Antibody Fv designs against an HTH LytTR-type domain

Target, an HTH LytTR-type domain-containing protein from Halalkalibacterium halodurans: MKIPAVDSKGNVTLIDHEDILYIVTKIEKVYIHTADEACTPVRTLKEFESLLAQYGFERLDKSNVTNIGQIKYFDRRRRVAYFDKDKKGKWVGVSRRNMQKIRDQWFY

Starting Fv: VH: QVQLVQSGAEVKKPGSSVKVSCKASGGNIGYLLYSWVRQAPGQGLEWMGGIFNGLGLRNYAQKFQGRVTITADESSAYMELSSLRSEDTAVYYCATINLFSPESDIMYWGQGTLVTVSS VL: DIQMTQSPSTLSASVGDRVTITCRASQNIRNNLAWYQQKPGKAPNLLIYKISRLHTGVPSRFSGSGSGTEFTLTISSLQPDDLATYYCQQLDFITTFGQGTKVEVK

Modelled complex:
């Protein structure tokens, strides 16, 4: 699935859902995060939750829709999920009510 | 499947403008990205610009900036090229991608519109 | 803007030959690569998308490979119907094409 968005340089681009790590809202703006970019889409977080559910995206708190298949590590103490094993890259928060979506393999 | 039907061939004089239309029909007409691509005789394919239907997102190739205007409505896209020169003689294609869908990696093409610019 | 460079520009081959056409992108385009066949007077016809996926109705003698910046279209056994010009495409909102490869029969 290709999604139109504006990249960090202001150019309109097409994002493949396979390249999305997570989608968040910050200060009433929506951002699509890939490994190296934060892009601004033309859709709401709720619309992305519906559109991307078939591809294994789930809401991990009220402010994100996350590609579960891209999670590499979970910090239990801080309740954050990382997309790299080094824990130096991008991350998302996980609400207490969504902890059941976290897999054991991500703790190690 | 989306089908694209373009307006008919045109003969234009230098300095005038041409507006080519592209009507989308069939399939799941939803969130279409329209692209305009031209091909001069014996030459390759050249992207001119595109528009995402209904949201006003558009971009033009730098070569055509200032001479091309691309617009769209519910089921159609339009390309207007102004200040025509003889080197603008080409077949003009519209092409589309149905965004937000599993088919968004497949571009569908219209039949092409020959625009001839001559004195 | 992303530049797509095709080689060769013209290719002469015999029926039954294995034909290879290459396409190079000026930067990483991930898997956003398509191949088209075009015959005179016709719109481009999609052969392959996402590097290696055959479009519906495309004969299995066509295959695609590559990654990142370098891509290959292969025709395993050239047929007379394959005489055409072939284009690679980087698929994005701003989309760009290779210069084309004209395939002729000896």
């Amino acid at each position: 699935m290709k999604i139109p968005a504006v990249d960090s340089k202001g150019n309109v681009t097409l994002i493949d859902h396979e390249d999305i790590l997570y989608i968040v809202t910050k200060i009433e703006k929506v951002y699509i995060h890939t490994a190296d970019e934060a892009c601004t889409p033309v859709r709401t977080l709720k619309e992305f939750e519906s559109l991307l559910a078939q591809y294994g995206f789930e809401r991990l708190d009220k402010s994100n829709v996350t590609n579960i298949g891209q999670i590499k590590y979970f910090d239990r103490r801080r309740r954050v999920a990382y997309f790299d094993k080094d824990k130096k890259g991008k991350w998302v928060g996980v609400s207490r009510r969504n902890m059941q979506k976290i897999r054991d393999q991500w703790f190690y | 499947q989306v089908q694209l039907v373009q307006s008919g061939a045109e003969v234009k004089k230098p300095g005038s403008s041409v507006k080519v239309s592209c009507k989308a029909s069939g399939g799941n007409i939803g969130y279409l990205l329209y692209s305009w691509v031209r091909q001069a005789p014996g030459q390759g394919l050249e992207w001119m610009g595109g528009i995402f239907n209904g949201l006003g997102l558009r971009n033009y190739a730098q070569k055509f900036q200032g001479r091309v205007t691309i617009t769209a409505d519910e089921s159609s896209a339009y390309m207007e090229l102004s200040s025509l020169r003889s080197e603008d003689t080409a077949v003009y294609y519209c092409a589309t991608i149905n965004l937000f869908s599993p088919e968004s990696d497949i571009m569908y093409w219209g039949q092409g519109t020959l625009v001839t610019v001559s004195s | 803007d992303i530049q797509m460079t095709q080689s060769p520009s013209t290719l002469s081959a015999s029926v039954g030959d294995r034909v290879t056409i290459t396409c190079r992108a000026s930067q990483n385009i991930r898997n956003n690569l398509a191949w088209y066949q075009q015959k005179p007077g016709k719109a481009p016809n999609l052969l392959i998308y996402k590097i290696s996926r055959l479009h519906t109705g495309v004969p299995s003698r066509f295959s695609g490979s590559g990654s990142g910046t370098e891509f290959t279209l292969t025709i395993s056994s050239l047929q007379p119907d394959d005489l055409a010009t072939y284009y690679c495409q980087q698929l994005d909102f701003i989309t760009t094409f290779g210069q084309g490869t004209k395939v002729e029969v000896k």

The site centers on the target's N-terminal strands, Lys2 to Pro4 and Val12 to Asp16. Around them lie the helical residues Glu18, Asp19 and Leu51 and the loop residues Met1, Val42 and Arg43. At the start, CDR-H3 lies along Lys2 to Pro4, CDR-H2 covers Pro4, Val12 and Val42, and the light chain reaches Lys2 and the stretch from Val12 to Asp19.

Binder residues carry H: or L: for the heavy or light chain, and target residues have no prefix. Numbering is sequential along each chain. All structures and binding outcomes here are computed rather than measured.

1. It seems from the prediction that H:Phe100Tyr, H:Ser101Val and L:Arg30Lys, placed together in the starting Fv, strongly favor binding. At the CDR-H3 position 100, tyrosine keeps phenylalanine's backbone hydrogen bond to Lys2 and its fit against Ile3, Pro4, Arg43 and Leu51. H:Val101 grazes Met1 and Lys2 as serine does, and also Tyr55. In CDR-L1, lysine preserves the salt bridge to Asp19. These near-identical contacts do not explain the gain or divide the credit. All three changes enter the running best.

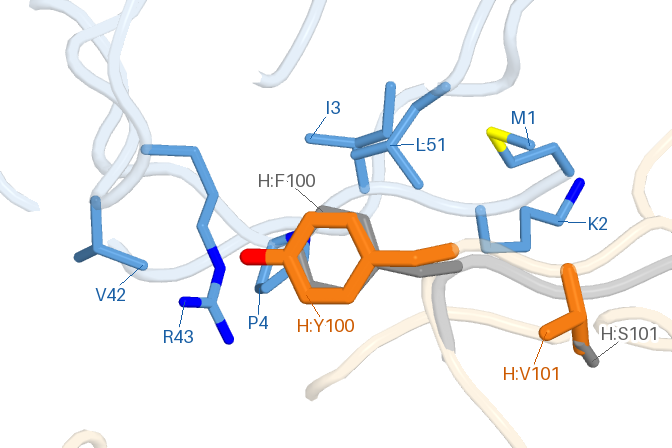
H:Phe100Tyr and H:Ser101Val near Met1 to Pro4, Arg43 and Leu51, with old side chains gray, new ones orange and target residues blue. Throughout, dashed lines are the polar contacts of just the one model drawn; a bond that most other predictions lack is treated as absent in the text.

2. With H:Leu99His, H:Tyr100Asp and L:Lys50Asp, predicted engagement of the target wanes sharply. H:His99 keeps Pro4 but loses Leu14. H:Asp100 gains a salt bridge to Arg43 while giving up Ile3, Pro4 and Leu51. In CDR-L2, the lysine's salt bridges to Asp16 and Glu18 give way to an acid close to Asp16. Lost nonpolar contact and charge repulsion may both contribute, and the changes are dropped.

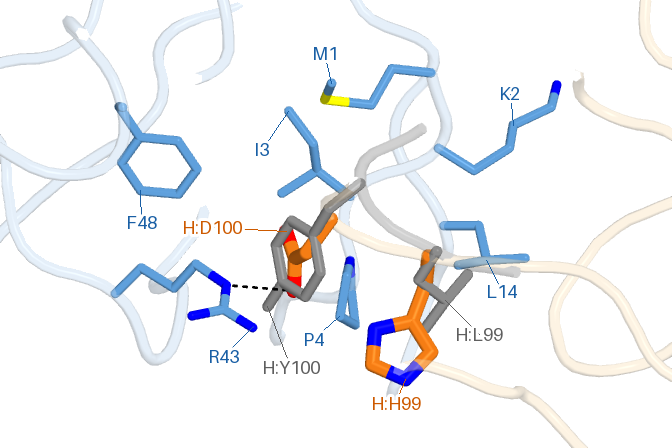
H:Tyr100Asp and H:Leu99His with Lys2, Ile3, Pro4, Leu14 and Arg43.

3. Predicted binding after H:Asn59Asp is about the same. Neither side chain at this CDR-H2 position touches the target consistently, which may be why the added charge matters little. Elsewhere H:Tyr31 settles against Arg43 and hydrogen-bonds to it, with no evident benefit. The running best keeps asparagine.

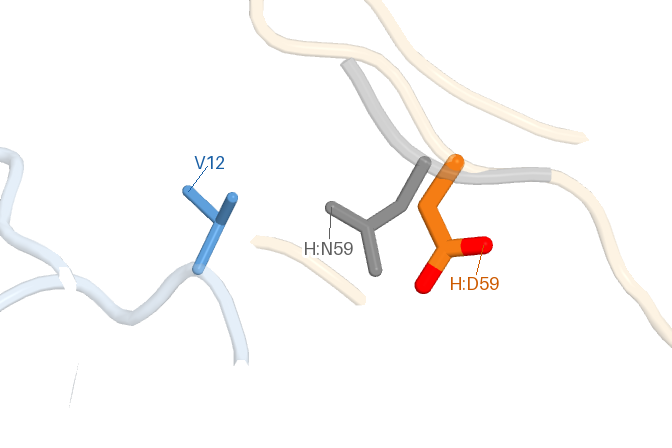
H:Asn59Asp and the target's Val12.

4. The H:Tyr31Gly mutant looks like a large step backward in the model. This CDR-H1 tyrosine only brushes Arg43, and glycine makes no lasting contact. The larger shift is in CDR-H3, where H:Tyr100 loses Ile3 and Pro4, and the backbone bond to Lys2 passes to H:Leu99. The ring may help hold CDR-H3 in register, or glycine may loosen CDR-H1. H:Tyr31 stays.

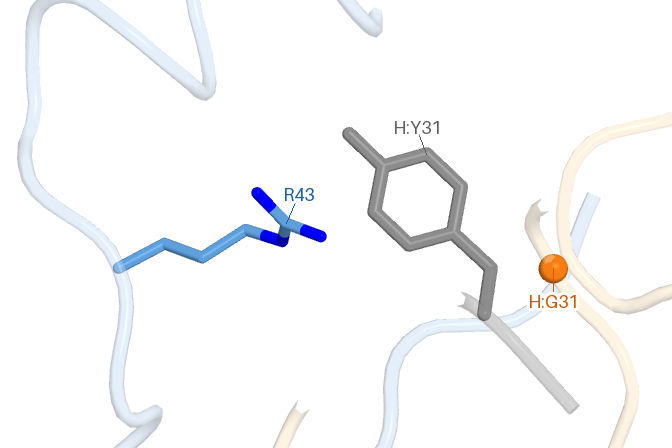
H:Tyr31Gly beside Arg43.

5. With H:Asn98Glu, the binder is expected to bind more tightly. This CDR-H3 position has no persistent contact with the target before or after, so the contacts offer no explanation. An effect on loop shape or a longer-range attraction to the target's basic residues is possible. H:Glu98 joins the running best.

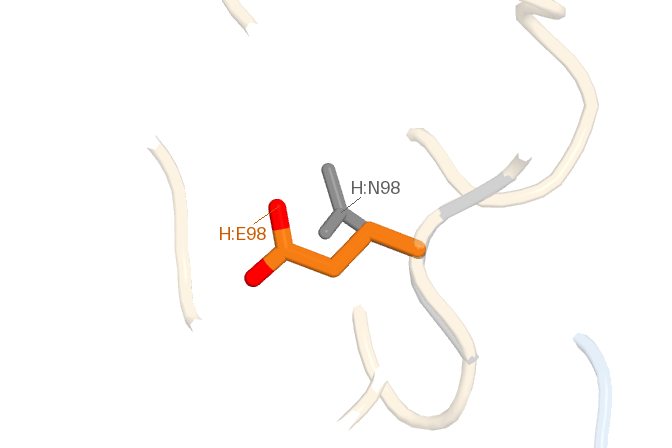
H:Asn98Glu, with no target residue close enough to be drawn.

6. With H:Tyr100Glu, L:Lys30Ser and L:Asp92Trp, the binder may well bind less avidly, according to the prediction. Glutamate reaches the same residues as tyrosine and replaces a hydrogen bond to Arg43, seen in this comparison, with a salt bridge. L:Ser30 forfeits the salt bridge to Asp19. In CDR-L3, L:Trp92 still bonds to Thr13 but no longer to the Leu14 backbone, and L:Phe93 loses Leu14 too. No one change can be blamed, and none is kept.

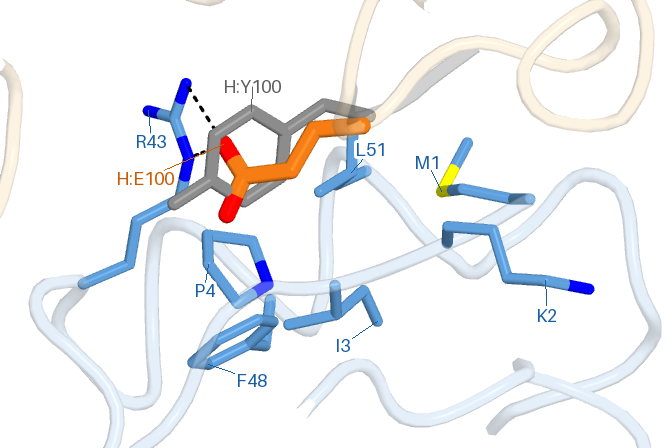
H:Tyr100Glu among Lys2, Ile3, Pro4, Arg43 and Leu51.

7. H:Leu55Glu, placed in the running best, appears favorable to modelled binding. Leucine at this CDR-H2 position rests against Val42. Glutamate keeps that contact and adds a salt bridge to Arg43. Its methylenes and carboxylate seem well matched to a spot where a nonpolar residue adjoins a basic one. The change is carried forward.

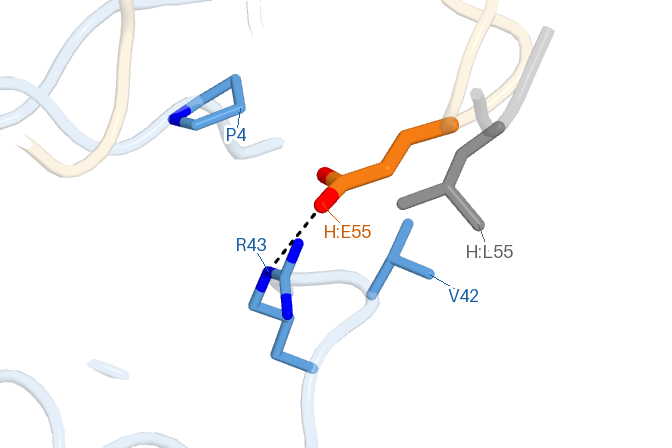
H:Leu55Glu near Pro4, Val42 and Arg43.

8. Computed engagement of the target by the H:Leu57Ala variant weakens. In CDR-H2, leucine spans Pro4 and Val12, whereas alanine only just reaches Val12. The salt bridge from H:Glu55 to Arg43 also disappears, although H:Tyr31 gains a hydrogen bond to that arginine. The larger side chain probably both covers the nonpolar patch and steadies the loop, and it is retained.

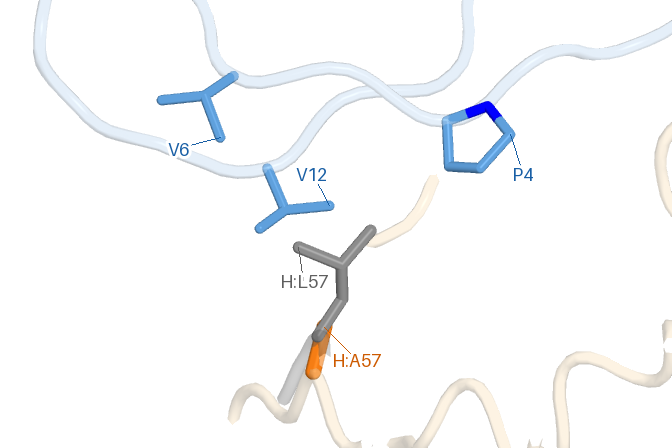
H:Leu57Ala facing Pro4, Val6 and Val12.

9. Predicted binding after H:Glu55Tyr, H:Tyr100Phe and L:His55Lys is greatly reduced. H:Tyr55 stays against Val42 and hydrogen-bonds to its backbone, but the salt bridge to Arg43 is gone, and H:Leu57 slips off Pro4. H:Phe100 reproduces the tyrosine's contacts. Neither L:His55 nor L:Lys55, in CDR-L2, has a regular partner on the target. The lost salt bridge is the most visible difference but need not be the cause. The running best stands.

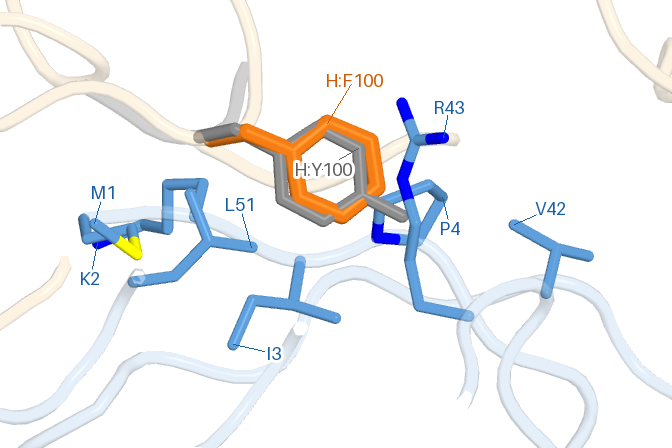
H:Tyr100Phe with Lys2, Ile3, Pro4, Arg43 and Leu51.

10. In the model, the H:Leu99Ser mutant looks like a setback. This CDR-H3 leucine lies against Lys2, Pro4 and Leu14, linking two strands of the target, while serine reaches only Pro4. L:Phe93 also loses Leu14, and the CDR-H2 contacts rearrange. Histidine in design 2 likewise misses Leu14, which suggests that the position suits a nonpolar side chain able to reach it. Leucine remains.

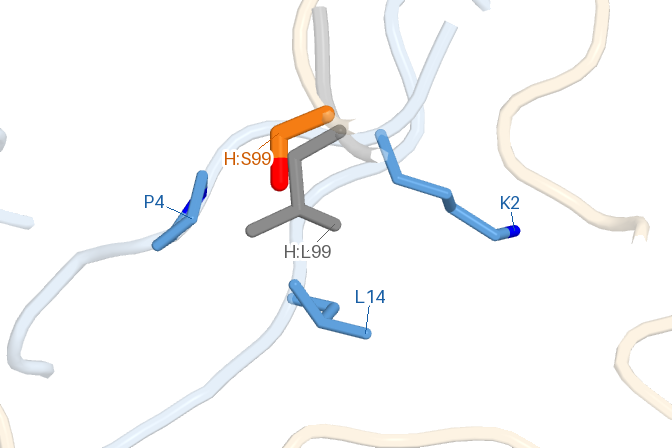
H:Leu99Ser with Lys2, Pro4 and Leu14.

11. With H:Tyr100Phe alone, the binder is expected to bind far less tightly. Both rings meet Ile3, Pro4, Arg43 and Leu51, and the backbone bond to Lys2 survives, so the contacts do not account for the drop. The only chemical difference is the hydroxyl, which may matter through the occasional bond to Arg43 noted in design 6. The result suggests that tyrosine supplies much of the gain in design 1, and its removal could be enough to explain design 9. H:Tyr100 is kept.

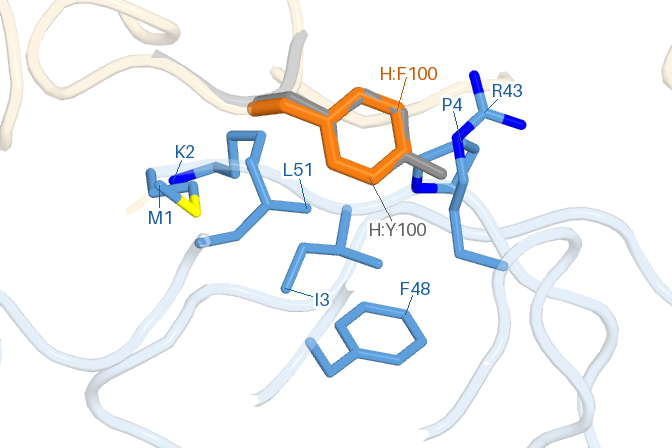
H:Tyr100Phe surrounded by Lys2, Ile3, Pro4, Arg43, Phe48 and Leu51.

12. With L:Phe93Val, the modelled binder may well hold the target less avidly. In CDR-L3, valine keeps the ring's contacts with Val12 and Leu14 and adds Thr13. However, H:Leu99 loses Lys2 and Leu14, and H:Leu57 loses Pro4, while H:Phe52 picks up Val12 and Leu14. The bulk of phenylalanine may keep this nonpolar cluster properly arranged. The change is set aside.

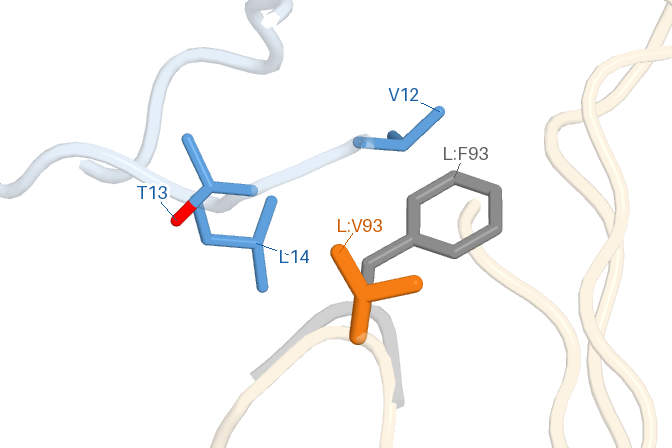
L:Phe93Val beside Val12, Thr13 and Leu14.

13. It seems that H:Val101Pro, placed in the running best, is highly unfavorable to predicted binding. Valine lightly touches Met1, Lys2 and Tyr55, proline only Met1, and H:Ser104 loses its contact with Met1. Such small losses hardly explain the drop. Proline lacks an amide hydrogen and restricts the backbone, so it may strain CDR-H3 right beside the bond from H:Tyr100 to Lys2. Valine stays.

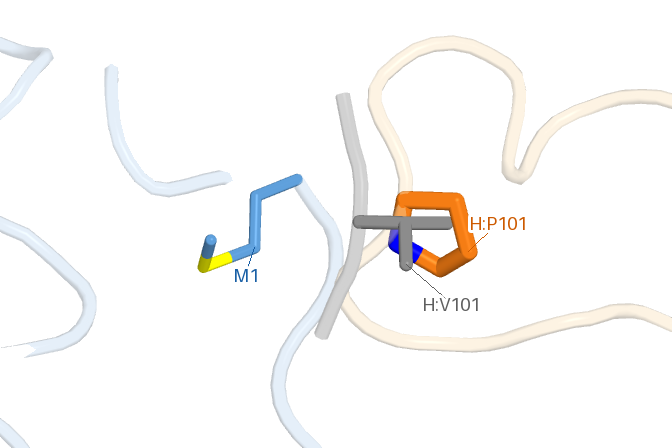
H:Val101Pro next to Met1.

14. Predicted engagement of the target by the H:Asp105Ser variant is essentially unchanged. The CDR-H3 aspartate forms a salt bridge with Lys2 but also sits near the like-charged Asp16. Serine gives up both and merely grazes Lys2, while H:Pro102 gains a backbone hydrogen bond to Met1. The gains and losses may roughly cancel. The running best keeps aspartate.

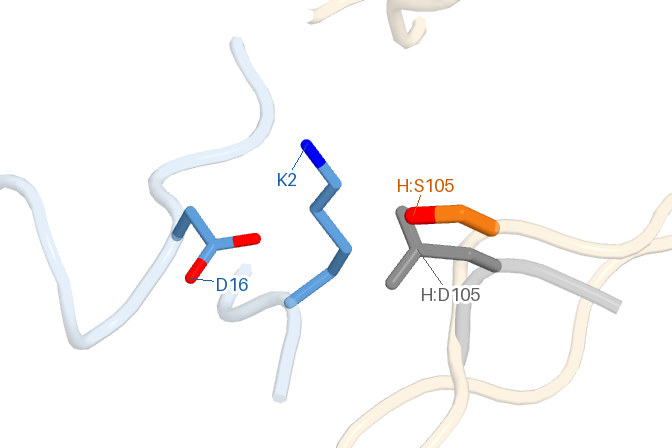
H:Asp105Ser with Lys2 and Asp16.

15. Binding after L:Asn31Lys is computed to be much as before. This CDR-L1 asparagine hydrogen-bonds to Glu18. Lysine makes only glancing contact with it and forms no salt bridge, despite the complementary charge. The hydrogen bond appears dispensable, and the change is not adopted.

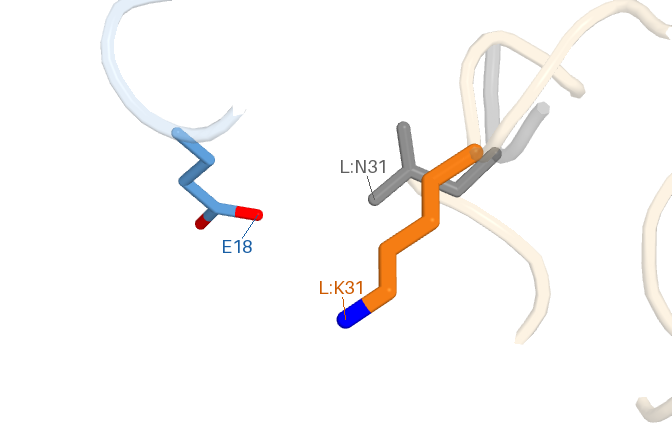
L:Asn31Lys near Glu18.

16. The H:Tyr100Val mutant looks much worse in the prediction. Valine keeps the backbone bond to Lys2 and the contacts with Arg43 and Leu51, but loses Ile3 and Pro4, and H:Leu99 comes away from Lys2. A short side chain probably underfills the site. Filling it cannot be the whole requirement, since phenylalanine does so and also fares poorly. Tyrosine stays.

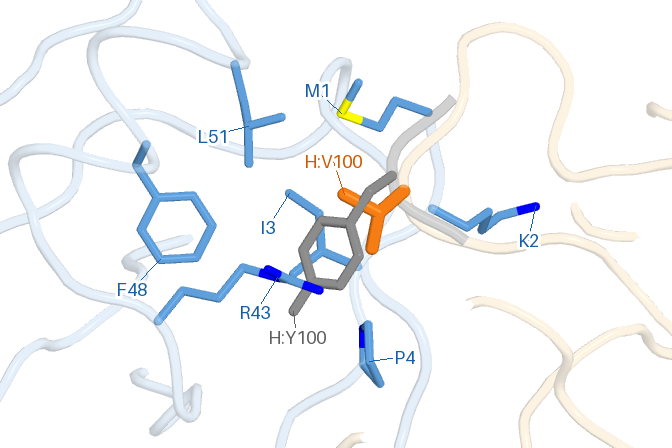
H:Tyr100Val with Lys2, Ile3, Pro4, Arg43 and Leu51.

The best overall is design 7, which combines H:Leu55Glu, H:Asn98Glu, H:Phe100Tyr, H:Ser101Val and L:Arg30Lys. It is predicted to bind far better than the starting Fv, and its interface is modelled with confidence.

Final Fv: VH: QVQLVQSGAEVKKPGSSVKVSCKASGGNIGYLLYSWVRQAPGQGLEWMGGIFNGEGLRNYAQKFQGRVTITADESSAYMELSSLRSEDTAVYYCATIELYVPESDIMYWGQGTLVTVSS VL: DIQMTQSPSTLSASVGDRVTITCRASQNIKNNLAWYQQKPGKAPNLLIYKISRLHTGVPSRFSGSGSGTEFTLTISSLQPDDLATYYCQQLDFITTFGQGTKVEVK

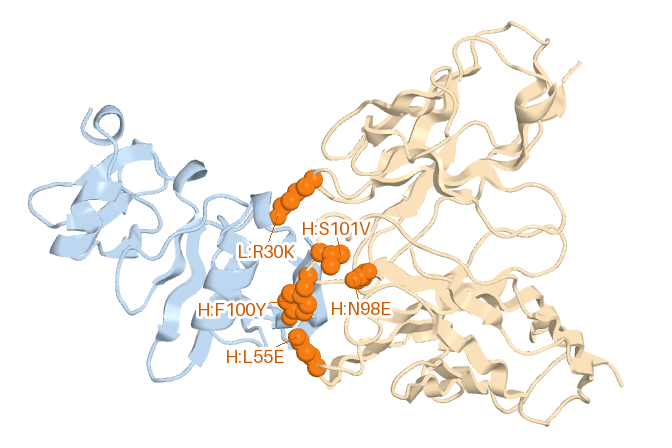
The whole final complex, with the target pale blue, the binder pale orange and the side chains that differ from the start as orange spheres.

The predictions favor a CDR-H3 that pairs with the Lys2 backbone and sets a tyrosine at H:100 against Ile3, Pro4, Arg43 and Leu51. Both size and hydroxyl appear to matter: phenylalanine and valine each fall far short, and the acids, tried only alongside other changes, show no advantage. The nonpolar surface of Pro4, Val12 and Leu14 is best served by the larger hydrophobic residues tried, H:Leu57, H:Leu99 and L:Phe93.

At the edge, the predictions favor glutamate at H:55, touching Val42 and pairing with Arg43. They also favor H:Glu98 and H:Tyr31, although these make little or no direct contact. The acidic patch of Asp16, Glu18 and Asp19 is met by L:Lys30, L:Lys50 and L:Arg53, and L:Asp92 bonds to the Leu14 backbone, but none of these is tested alone. H:59, H:105 and L:31 tolerate the substitutions tried.

The changes to avoid, on these predictions, are replacing H:Tyr100, shrinking the hydrophobic residues, and placing glycine at H:31 or proline at H:101. Designs that strip a positive charge from the light chain opposite the acidic patch also fare worse, though other changes may be responsible.